# A nanobody interface with a Hyellaceae response regulator

A tryptophan on a helix was the most distinctive residue of this site, which lay on a two-component system response regulator from Hyellaceae. A nanobody directed at it was altered in steps, each made on the best design so far, called the current lead, and compared with it. All structures and effects were computed, and none was measured by experiment.

Target: MKNLLIVEDSFIDLNNFIPLFLRKGFNVLITRSGAEALRIIENSPPDIILLDVILPDISGFNVCQRLKQKAATKNIPVVICSIRKSEIEQFWGLKIGANAYLTKPVGQENLVNTIDRLVA

Starting nanobody: QVQLQESGGGLVQAGGSLRLSCAASGSIFSDDFMGWYRQAPGKEREFVAAINWDGLAGYADSVKGRFTISRDNAKNTVYLQMNSLKPEDTAVYYCAVVPTRTKDDNYWGQGTQVTVSS

Predicted starting complex, target first:
């Protein structure tokens, strides 16, 4: 059973994501802040991270960059999924090391296929 | 609220150099991106260069190798060093702050004219 960490502040998006990945057989862990996400990942590394950019304390870009700069966490796949969709934000997501960048609204098939490909 | 003021534009001959500056004031988070866009008459505004809080820079293909972006976080200022200028670089250059913690649209400066004569 694979561990998926969802880092997301929106209750609407969490209500969409949690049932989807429970049906796919993931063990789903949730946090709503970037700092808490970094603590959780350090203590119990997940198999894959679904990460929003807009978080209450630090941006998801900053979270992703920190993870990719550390040997202990750099190999954990990070999927950014966010309403921030401009060309420069997508460019930065990939340049700092995100393994995929998906823009909301995201189709369930696209989201699941992306996560399945990266966690395999 | 973020306010951006560009400077350093002007008229230069092809092959010449200019250095643009953009001073930012207001509520800027350290992990917001800063960058430069340009708009030539009759064209859409296009990306030129951007830099993150850590100094990692990215460039449009058309300017790579000729332009260098840098950032002074203590002054909330971003610079664009433009070398080997070509007439096709002629445009109004806009400084931008790309928010990463809010849903706000980008913040834009008023622009500075760069004109490259042949």
């Amino acid at each position: 059973m694979k561990n998926l960490l969802i880092v997301e502040d929106s209750f609407i998006d969490l209500n969409n994501f949690i049932p989807l990945f429970l049906r796919k057989g993931f063990n789903v862990l949730i946090t709503r802040s970037g700092a808490e996400a970094l603590r959780i990942i350090e203590n119990s590394p997940p198999d894959i991270i679904l990460l929003d950019v807009i978080l209450p304390d630090i941006s998801g870009f900053n979270v992703c960059q920190r993870l990719k700069q550390k040997a202990a966490t750099k190999n954990i796949p990070v999927v950014i999924c966010s309403i921030r969709k401009s060309e420069i934000e997508q460019f930065w997501g990939l340049k700092i090391g995100a393994n995929a960048y998906l823009t909301k609204p995201v189709g369930q098939e696209n989201l699941v296929n992306t996560i399945d490909r990266l966690v395999a | 609220q973020v306010q951006l003021q560009e400077s350093g534009g002007g008229l230069v001959q092809a092959g010449g150099s200019l250095r643009l500056s953009c001073a930012a004031s207001g509520s800027i988070f350290s992990d917001d991106f800063m960058g430069w866009y340009r708009q030539a008459p009759g064209k859409e505004r296009e990306f030129v260069a951007a830099i993150n809080w850590d100094g990692l820079a990215g460039y449009a293909d058309s300017v790579k190798g000729r332009f260098t972006i840098s950032r002074d976080n203590a002054k909330n200022t971003v610079y664009l060093q433009m070398n080997s200028l070509k007439p096709e670089d002629t445009a109004v250059y806009y400084c931008a702050v790309v928010p990463t913690r809010t849903k706000d649209d980008n913040y834009w400066g008023q622009g500075t004219q760069v004109t490259v004569s042949s």

Numbering ran sequentially along each chain and followed no antibody scheme. On the target, W92 shared a helical surface with the nonpolar F61, I88 and F91 and the polar Q65 and K95, while loops supplied D57, S59 and R84. The nanobody met the helices largely through CDR1, CDR2 and its framework, and the loops largely through CDR3.

1. The nanobody's CDR2 received N to D at position 52 and L to D at position 56. N52 had hydrogen-bonded to target Q65 and rested on W92, and L56 had lain against target W92 and K95. The variant ranked about level with the current lead and was set aside. Both aspartates touched W92, and D56 formed a salt bridge with K95, but binder positions 52 and 54 lost their bonds to Q65. Gains and losses may have cancelled.

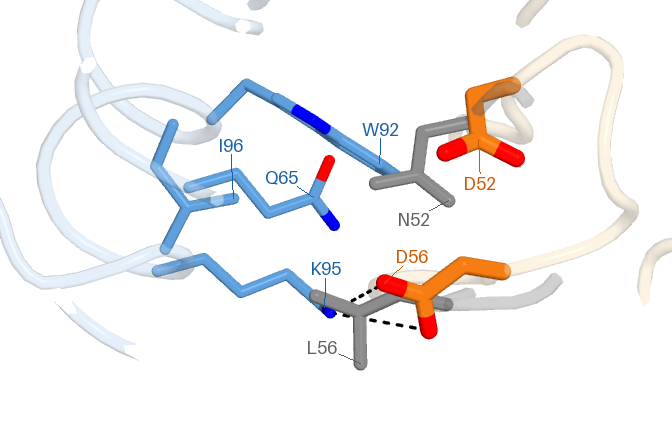
N to D at position 52 and L to D at position 56 beside target Q65, W92 and K95, with old side chains gray, new ones orange and target residues blue. Throughout, dashed lines are the polar contacts of just the one model drawn; the text goes by what most predictions agree on, which may be fewer bonds.

2. N to Q at position 52 was paired with G to S at position 58. N52 had engaged target Q65 and W92, whereas G58 had only grazed target F91, W92 and K95. The pair was computed to be unfavorable, and the nanobody could not be placed reliably. Glutamine's longer reach may have carried its amide past Q65, although the serine could also have contributed.

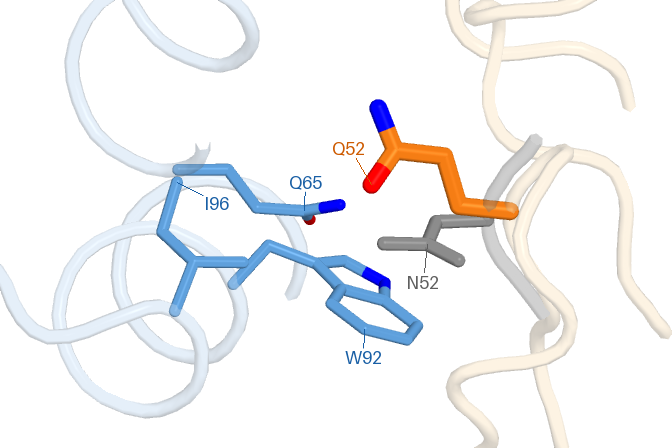
N to Q at position 52, laid onto the earlier design's pose, with target Q65, W92 and I96.

3. This step combined F to P at position 33, in CDR1, with G to F at position 58. F33 had lain against target F61 and W92, and G58 at the fringe of target F91, W92 and K95. The variant ranked worse, with no dependable model of the complex. Proline may have distorted CDR1, or the new ring may have lacked room.

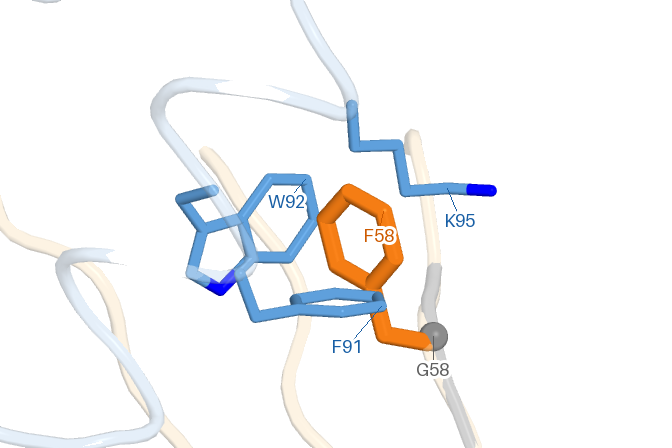
G to F at position 58, laid onto the earlier design's pose, with target F91, W92 and K95.

4. The substitutions were D to L at position 31 and D to E at position 54. D31 had hydrogen-bonded to the backbone and side chain of target S59, and D54 to target Q65 and Q69. Together they were computed to be unfavorable, leaving the binding geometry uncertain. Leucine's side chain could not make hydrogen bonds, which suggested a lost anchor at S59, but its effect was not isolated.

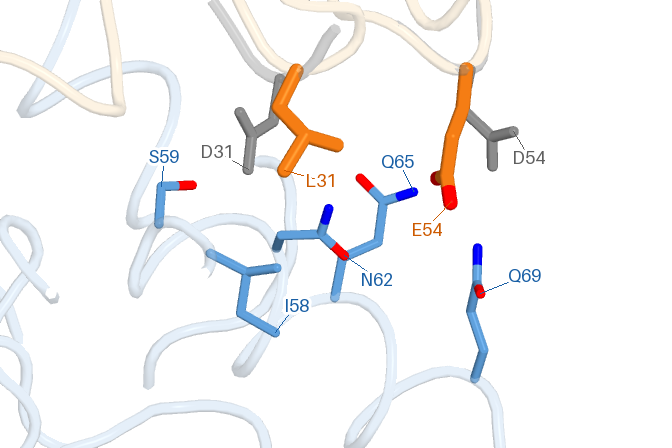
D to L at position 31 and D to E at position 54, laid onto the earlier design's pose, with target S59, Q65 and Q69.

5. F to Y at position 33 accompanied N to F at position 52. Both original residues had touched target W92, with F33 also meeting target F61 and N52 bonding to Q65. The design ranked worse and had no well-defined placement. Added bulk on both residues may have crowded the tryptophan, and phenylalanine offered Q65 no polar partner.

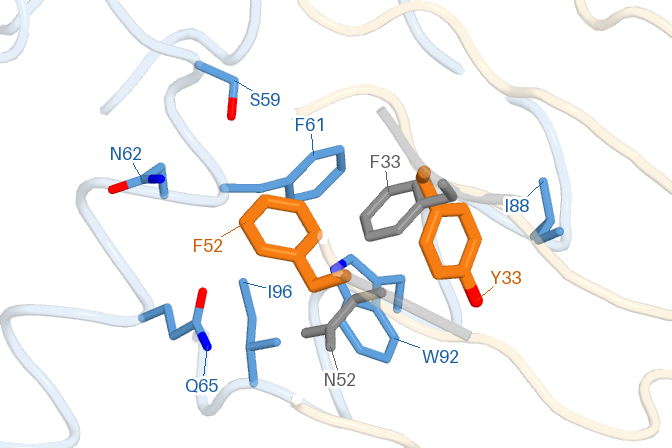
F to Y at position 33 and N to F at position 52 near target F61, Q65 and W92.

6. Next came N to W at position 52 and P to E at position 99, in CDR3. N52 had contacted target Q65 and W92, and the backbone of P99 had bonded to target R84. The computed effect was unfavorable. No trustworthy complex emerged, but an indole plausibly demanded more space than the asparagine had occupied.

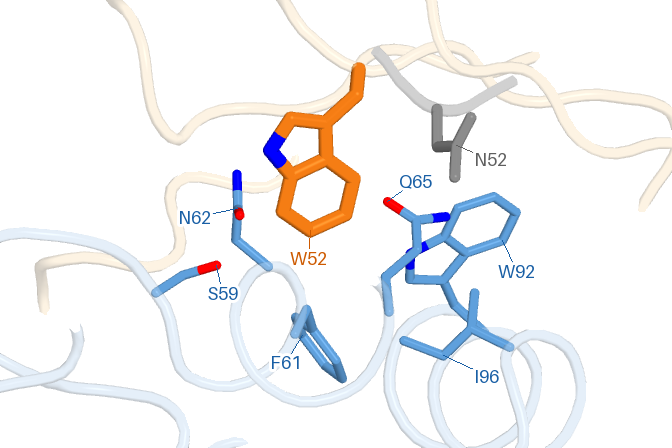
N to W at position 52 with target F61, Q65 and W92.

7. N to S at position 52 was made with T to I at position 102. The asparagine had linked target Q65 and W92, and the backbone of T102 had bonded to target R84. This variant ranked worse, and its contacts could not be assigned. Serine may have been too short to reach Q65, or isoleucine may have unsettled CDR3.

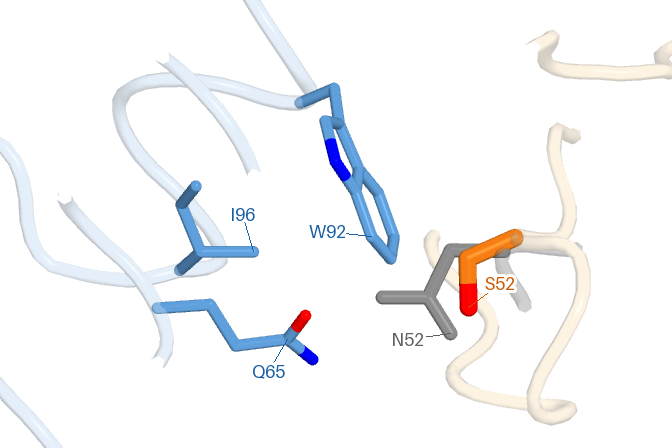
N to S at position 52 with target Q65, W92 and I96.

8. The step introduced F to V at position 33 and T to A at position 100. Both old residues had touched target F61, and F33 had also met W92. The ranking was essentially unchanged, so the starting design stayed. V33 retained only W92, A100 still reached F61, and the binder's framework Y37 and F47 gained contacts with target I88 and F91, respectively. An aromatic ring at position 33 therefore seemed dispensable.

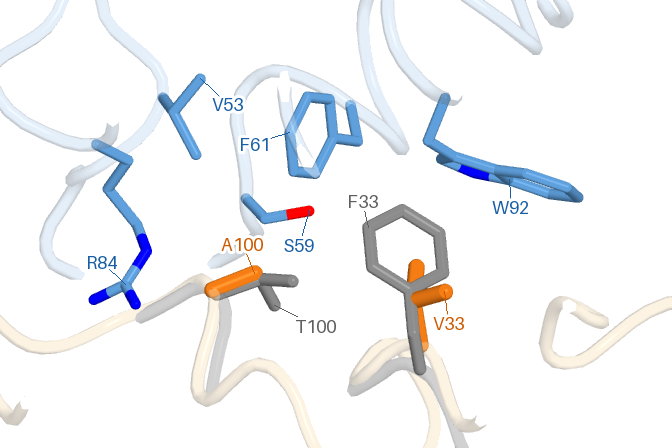
F to V at position 33 and T to A at position 100 beside target F61, R84 and W92.

9. F to M at position 33 was joined by D to S at position 104. F33 had rested on target F61 and W92, and the backbone of D104 had bonded to target R84. The pair was computed to be neutral and was not kept. Both replacements preserved those contacts, probably because methionine offered a flexible nonpolar surface and the backbone bond needed no acidic side chain.

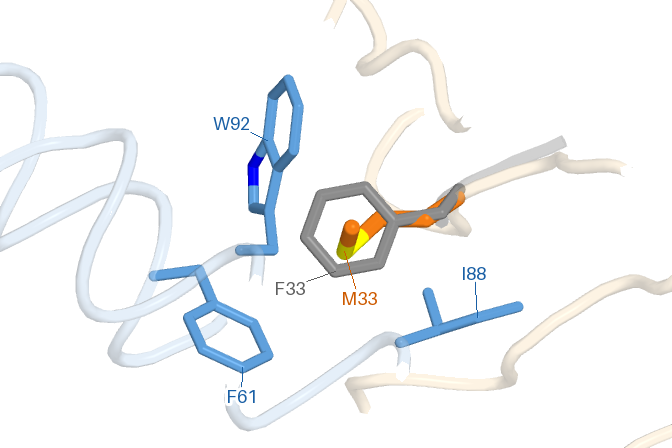
F to M at position 33 with target F61, I88 and W92.

10. D to N at position 54 came with R to K at position 101. D54 had hydrogen-bonded to target Q65 and Q69, and R101 to the backbone of target D57. Although both substitutions were conservative, the design ranked worse and could not be positioned with confidence. Removing the carboxylate or the guanidinium may have weakened those polar links.

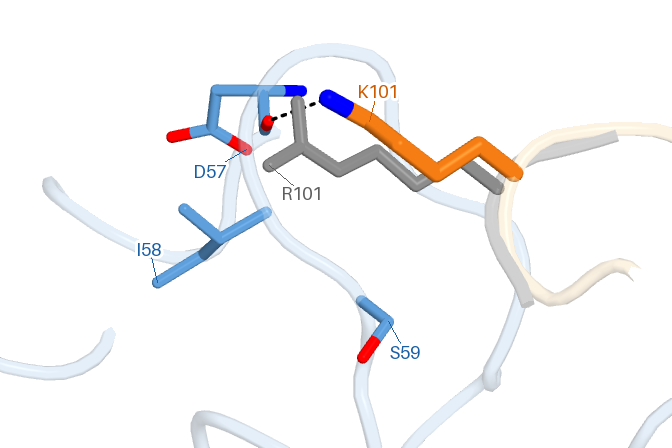
R to K at position 101 with target D57, I58 and S59.

11. F to L at position 33 was combined with A to S at position 57. F33 had lain against target F61 and W92, while binder A57 had only brushed W92 and K95. The variant ranked far better and became the current lead, carrying both substitutions forward. L33 touched W92, and S57 remained peripheral. Binder Y37 now met target I88 and bonded to its backbone, and binder F47 reached target E87. Leucine may have fitted better beside the tryptophan, but the same framework contacts had appeared in step 1 without benefit, so the contacts did not fully explain the gain.

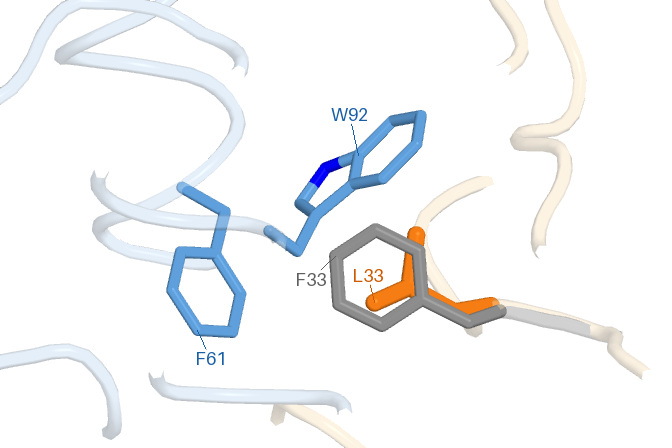
F to L at position 33 with target F61 and W92.

12. The step made L to Y at position 33 and R to Y at position 101. L33 had touched target W92, while R101 had bonded to the backbones of target P56 and D57 and leaned on S59. The result was computed to be strongly unfavorable, with no reliable complex. As in step 5, tyrosine may have been too large or polar for position 33, and at position 101 it probably could not reproduce arginine's bonds.

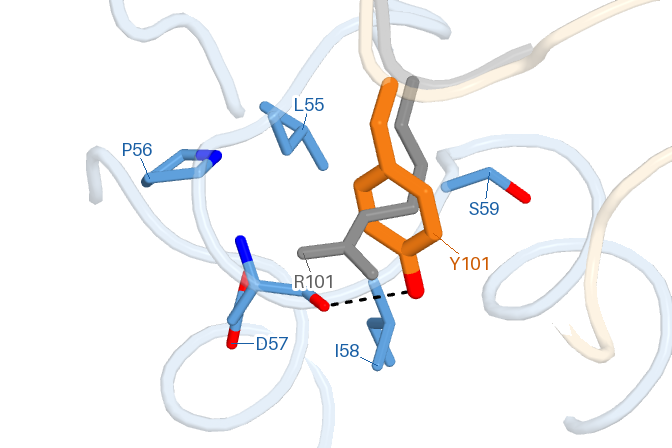
R to Y at position 101 with target P56, D57 and S59.

13. D to N at position 54 was paired with L to P at position 56. In the current lead, D54 only skimmed target Q65, and L56 rested on target W92. The design ranked far worse, and its placement was unresolved. Proline may have bent the CDR2 turn, although N54 had also been present in the unfavorable step 10.

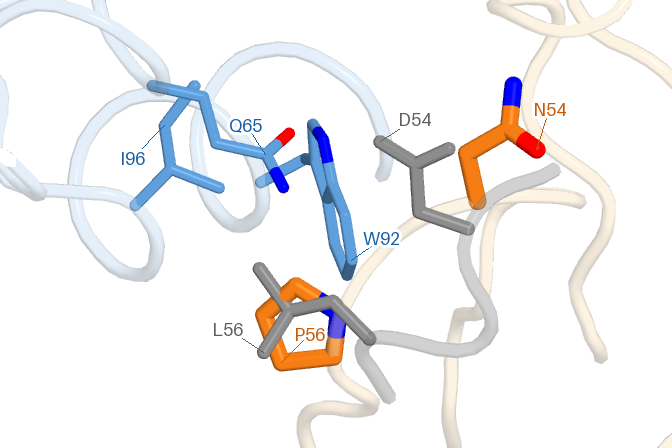
D to N at position 54 and L to P at position 56 near target Q65, W92 and I96.

14. L to D at position 56 accompanied K to R at position 103. L56 had contacted target W92, and K103 had lain along target I54 and I83. The ranking hardly moved, and the current lead stood. D56 kept W92 and formed a salt bridge with target K95, while R103 retained only I83. The cost of drawing charged groups out of water may have offset the bridge.

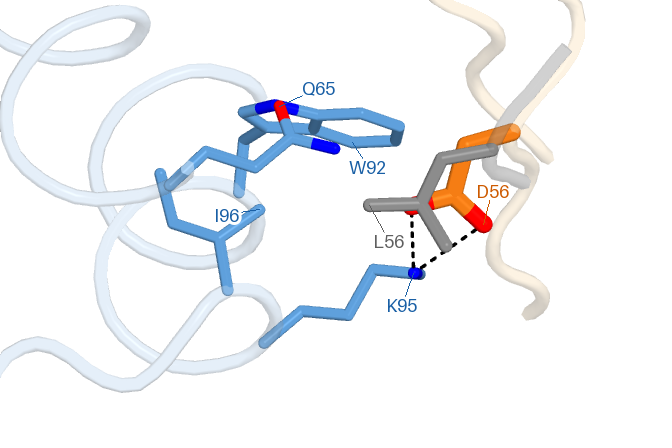
L to D at position 56 with target Q65, W92 and K95.

15. CDR3 received D to E at position 104 and N to P at position 106. D104 had bonded through its backbone to target R84, and N106 had hydrogen-bonded to target R84 and S86. The pair was computed to be unfavorable. E104 kept the backbone bond, but P106 scarcely reached R84, and binder P99 no longer pressed against that arginine. Loss of the asparagine's bonds was the likeliest cause.

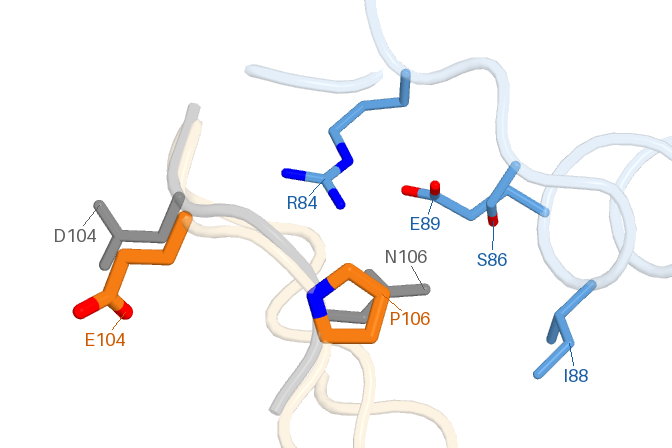
D to E at position 104 and N to P at position 106 beside target R84 and S86.

16. Y to H at position 59 was made with R to K at position 101. Binder Y59 had marginal contact with target F91, while R101 had bonded to the backbones of target P56 and D57 and touched S59. The variant ranked about the same and was not adopted. H59 stayed marginal, and K101 kept D57 and S59. Lysine thus seemed adequate here, pointing tentatively to position 54 as the trouble in step 10.

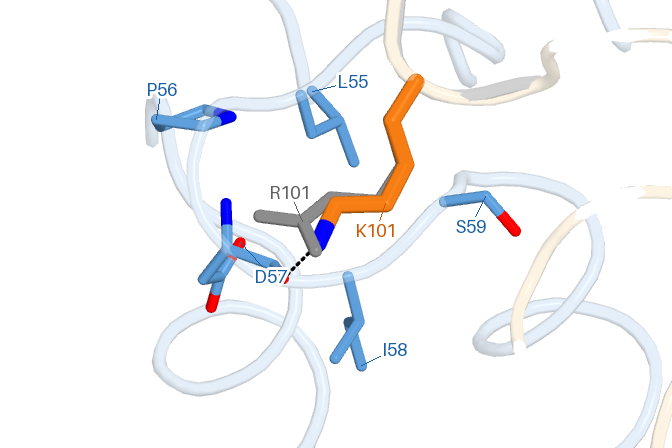
R to K at position 101 with target P56, D57 and S59.

17. The substitutions were P to K at position 99 and T to P at position 100. P99 had rested on target R84 and bonded to it through the backbone, and T100 had touched target F61. They were computed to be strongly favorable, and both entered the current lead. K99 kept the backbone bond, and P100 met target S59 as well as F61. Binder R101 gained packing against target D57, D31 a bond to target N62, and Y37 a contact with target E87. Shifting the proline may have shaped CDR3 to suit the target's loop, but neither substitution was tested alone.

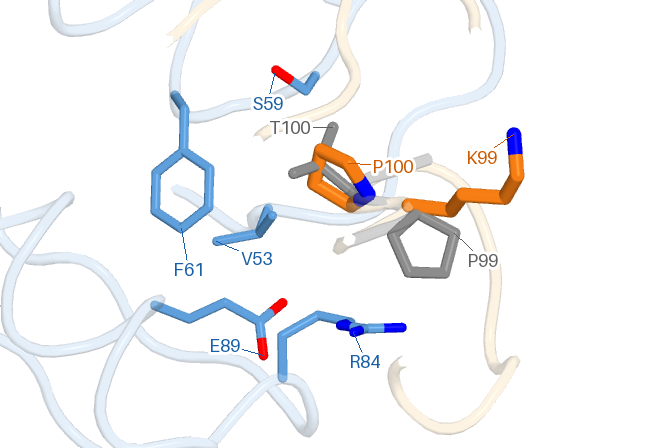
P to K at position 99 and T to P at position 100 near target S59, F61 and R84.

18. L to D at position 56 and K to R at position 103 were repeated on the new current lead, where L56 touched target W92 and K95, and K103 touched target I83. The computed effect was again neutral, and neither was retained. D56 kept W92 and paired with K95, and R103 stayed on I83. The salt bridge appeared to be worth about as much as leucine's nonpolar contact.

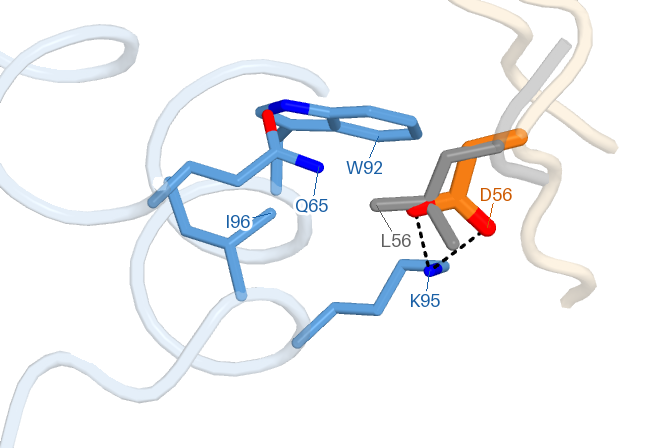
L to D at position 56 with target W92, K95 and I96.

19. N to L at position 52 was combined with T to Q at position 102. N52 had bonded to target Q65 and lain against W92, and the backbone of T102 had bonded to target R84. The variant ranked far worse and yielded no credible binding geometry. Leucine resembled asparagine in size but lacked its polarity, which suggested that shape alone was insufficient, though glutamine may have shared responsibility.

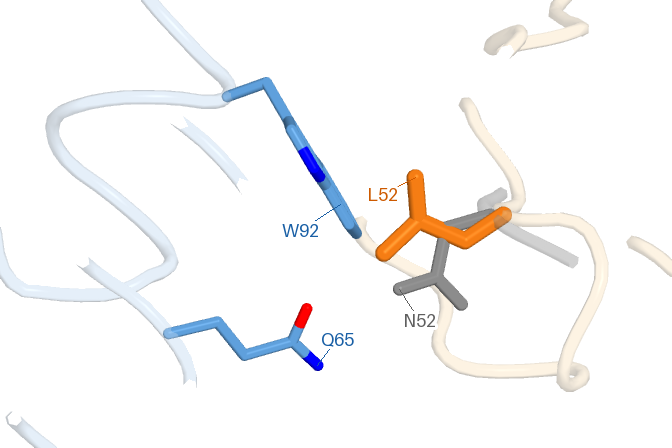
N to L at position 52 with target Q65 and W92.

The best design overall came from step 17 and carried L33, S57, K99 and P100. It ranked far better than the starting nanobody, and its interface was predicted with confidence.

Final nanobody: QVQLQESGGGLVQAGGSLRLSCAASGSIFSDDLMGWYRQAPGKEREFVAAINWDGLSGYADSVKGRFTISRDNAKNTVYLQMNSLKPEDTAVYYCAVVKPRTKDDNYWGQGTQVTVSS

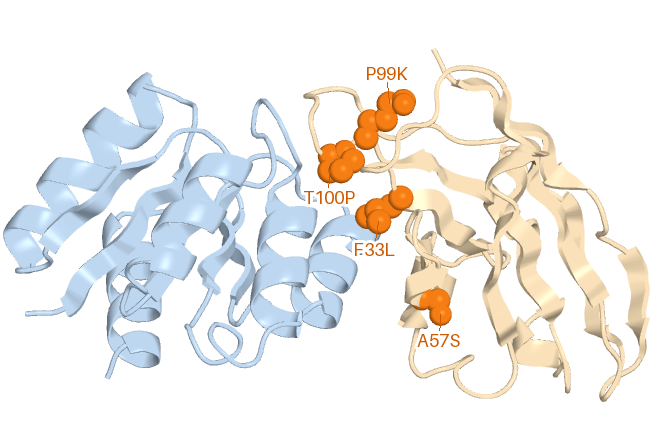
The whole final complex, with the target pale blue, the binder pale orange and the side chains that differ from the start as orange spheres.

Around target W92, the predictions favored a medium-sized nonpolar side chain at binder position 33 and a compact polar one at position 52. Leucine occupied position 33 in the best design, with valine and methionine tolerated. Asparagine at position 52 both touched W92 and bonded to Q65, and only aspartate replaced it without a fall in rank. Binder position 56 accepted leucine or aspartate, while Y37, F47, A50 and V98 supplied aromatic and aliphatic surfaces around target I88.

Along the target's loops, the predictions favored binder D31 bonding to S59 and N62, K99 with P100 against S59 and F61, and a long basic residue at position 101 reaching the backbone of D57. Target R84 was held by the binder's backbone at positions 99, 102 and 104 and by N106, so CDR3 shape probably mattered alongside its side chains.

The predictions disfavored designs with tyrosine or proline at position 33, larger, smaller or nonpolar residues at position 52, proline at position 56 or 106, or tyrosine at position 101. Designs replacing D31, D54, G58 or T102 also ranked worse. Because every substitution came with a partner, these cautions applied most firmly to the combinations tried.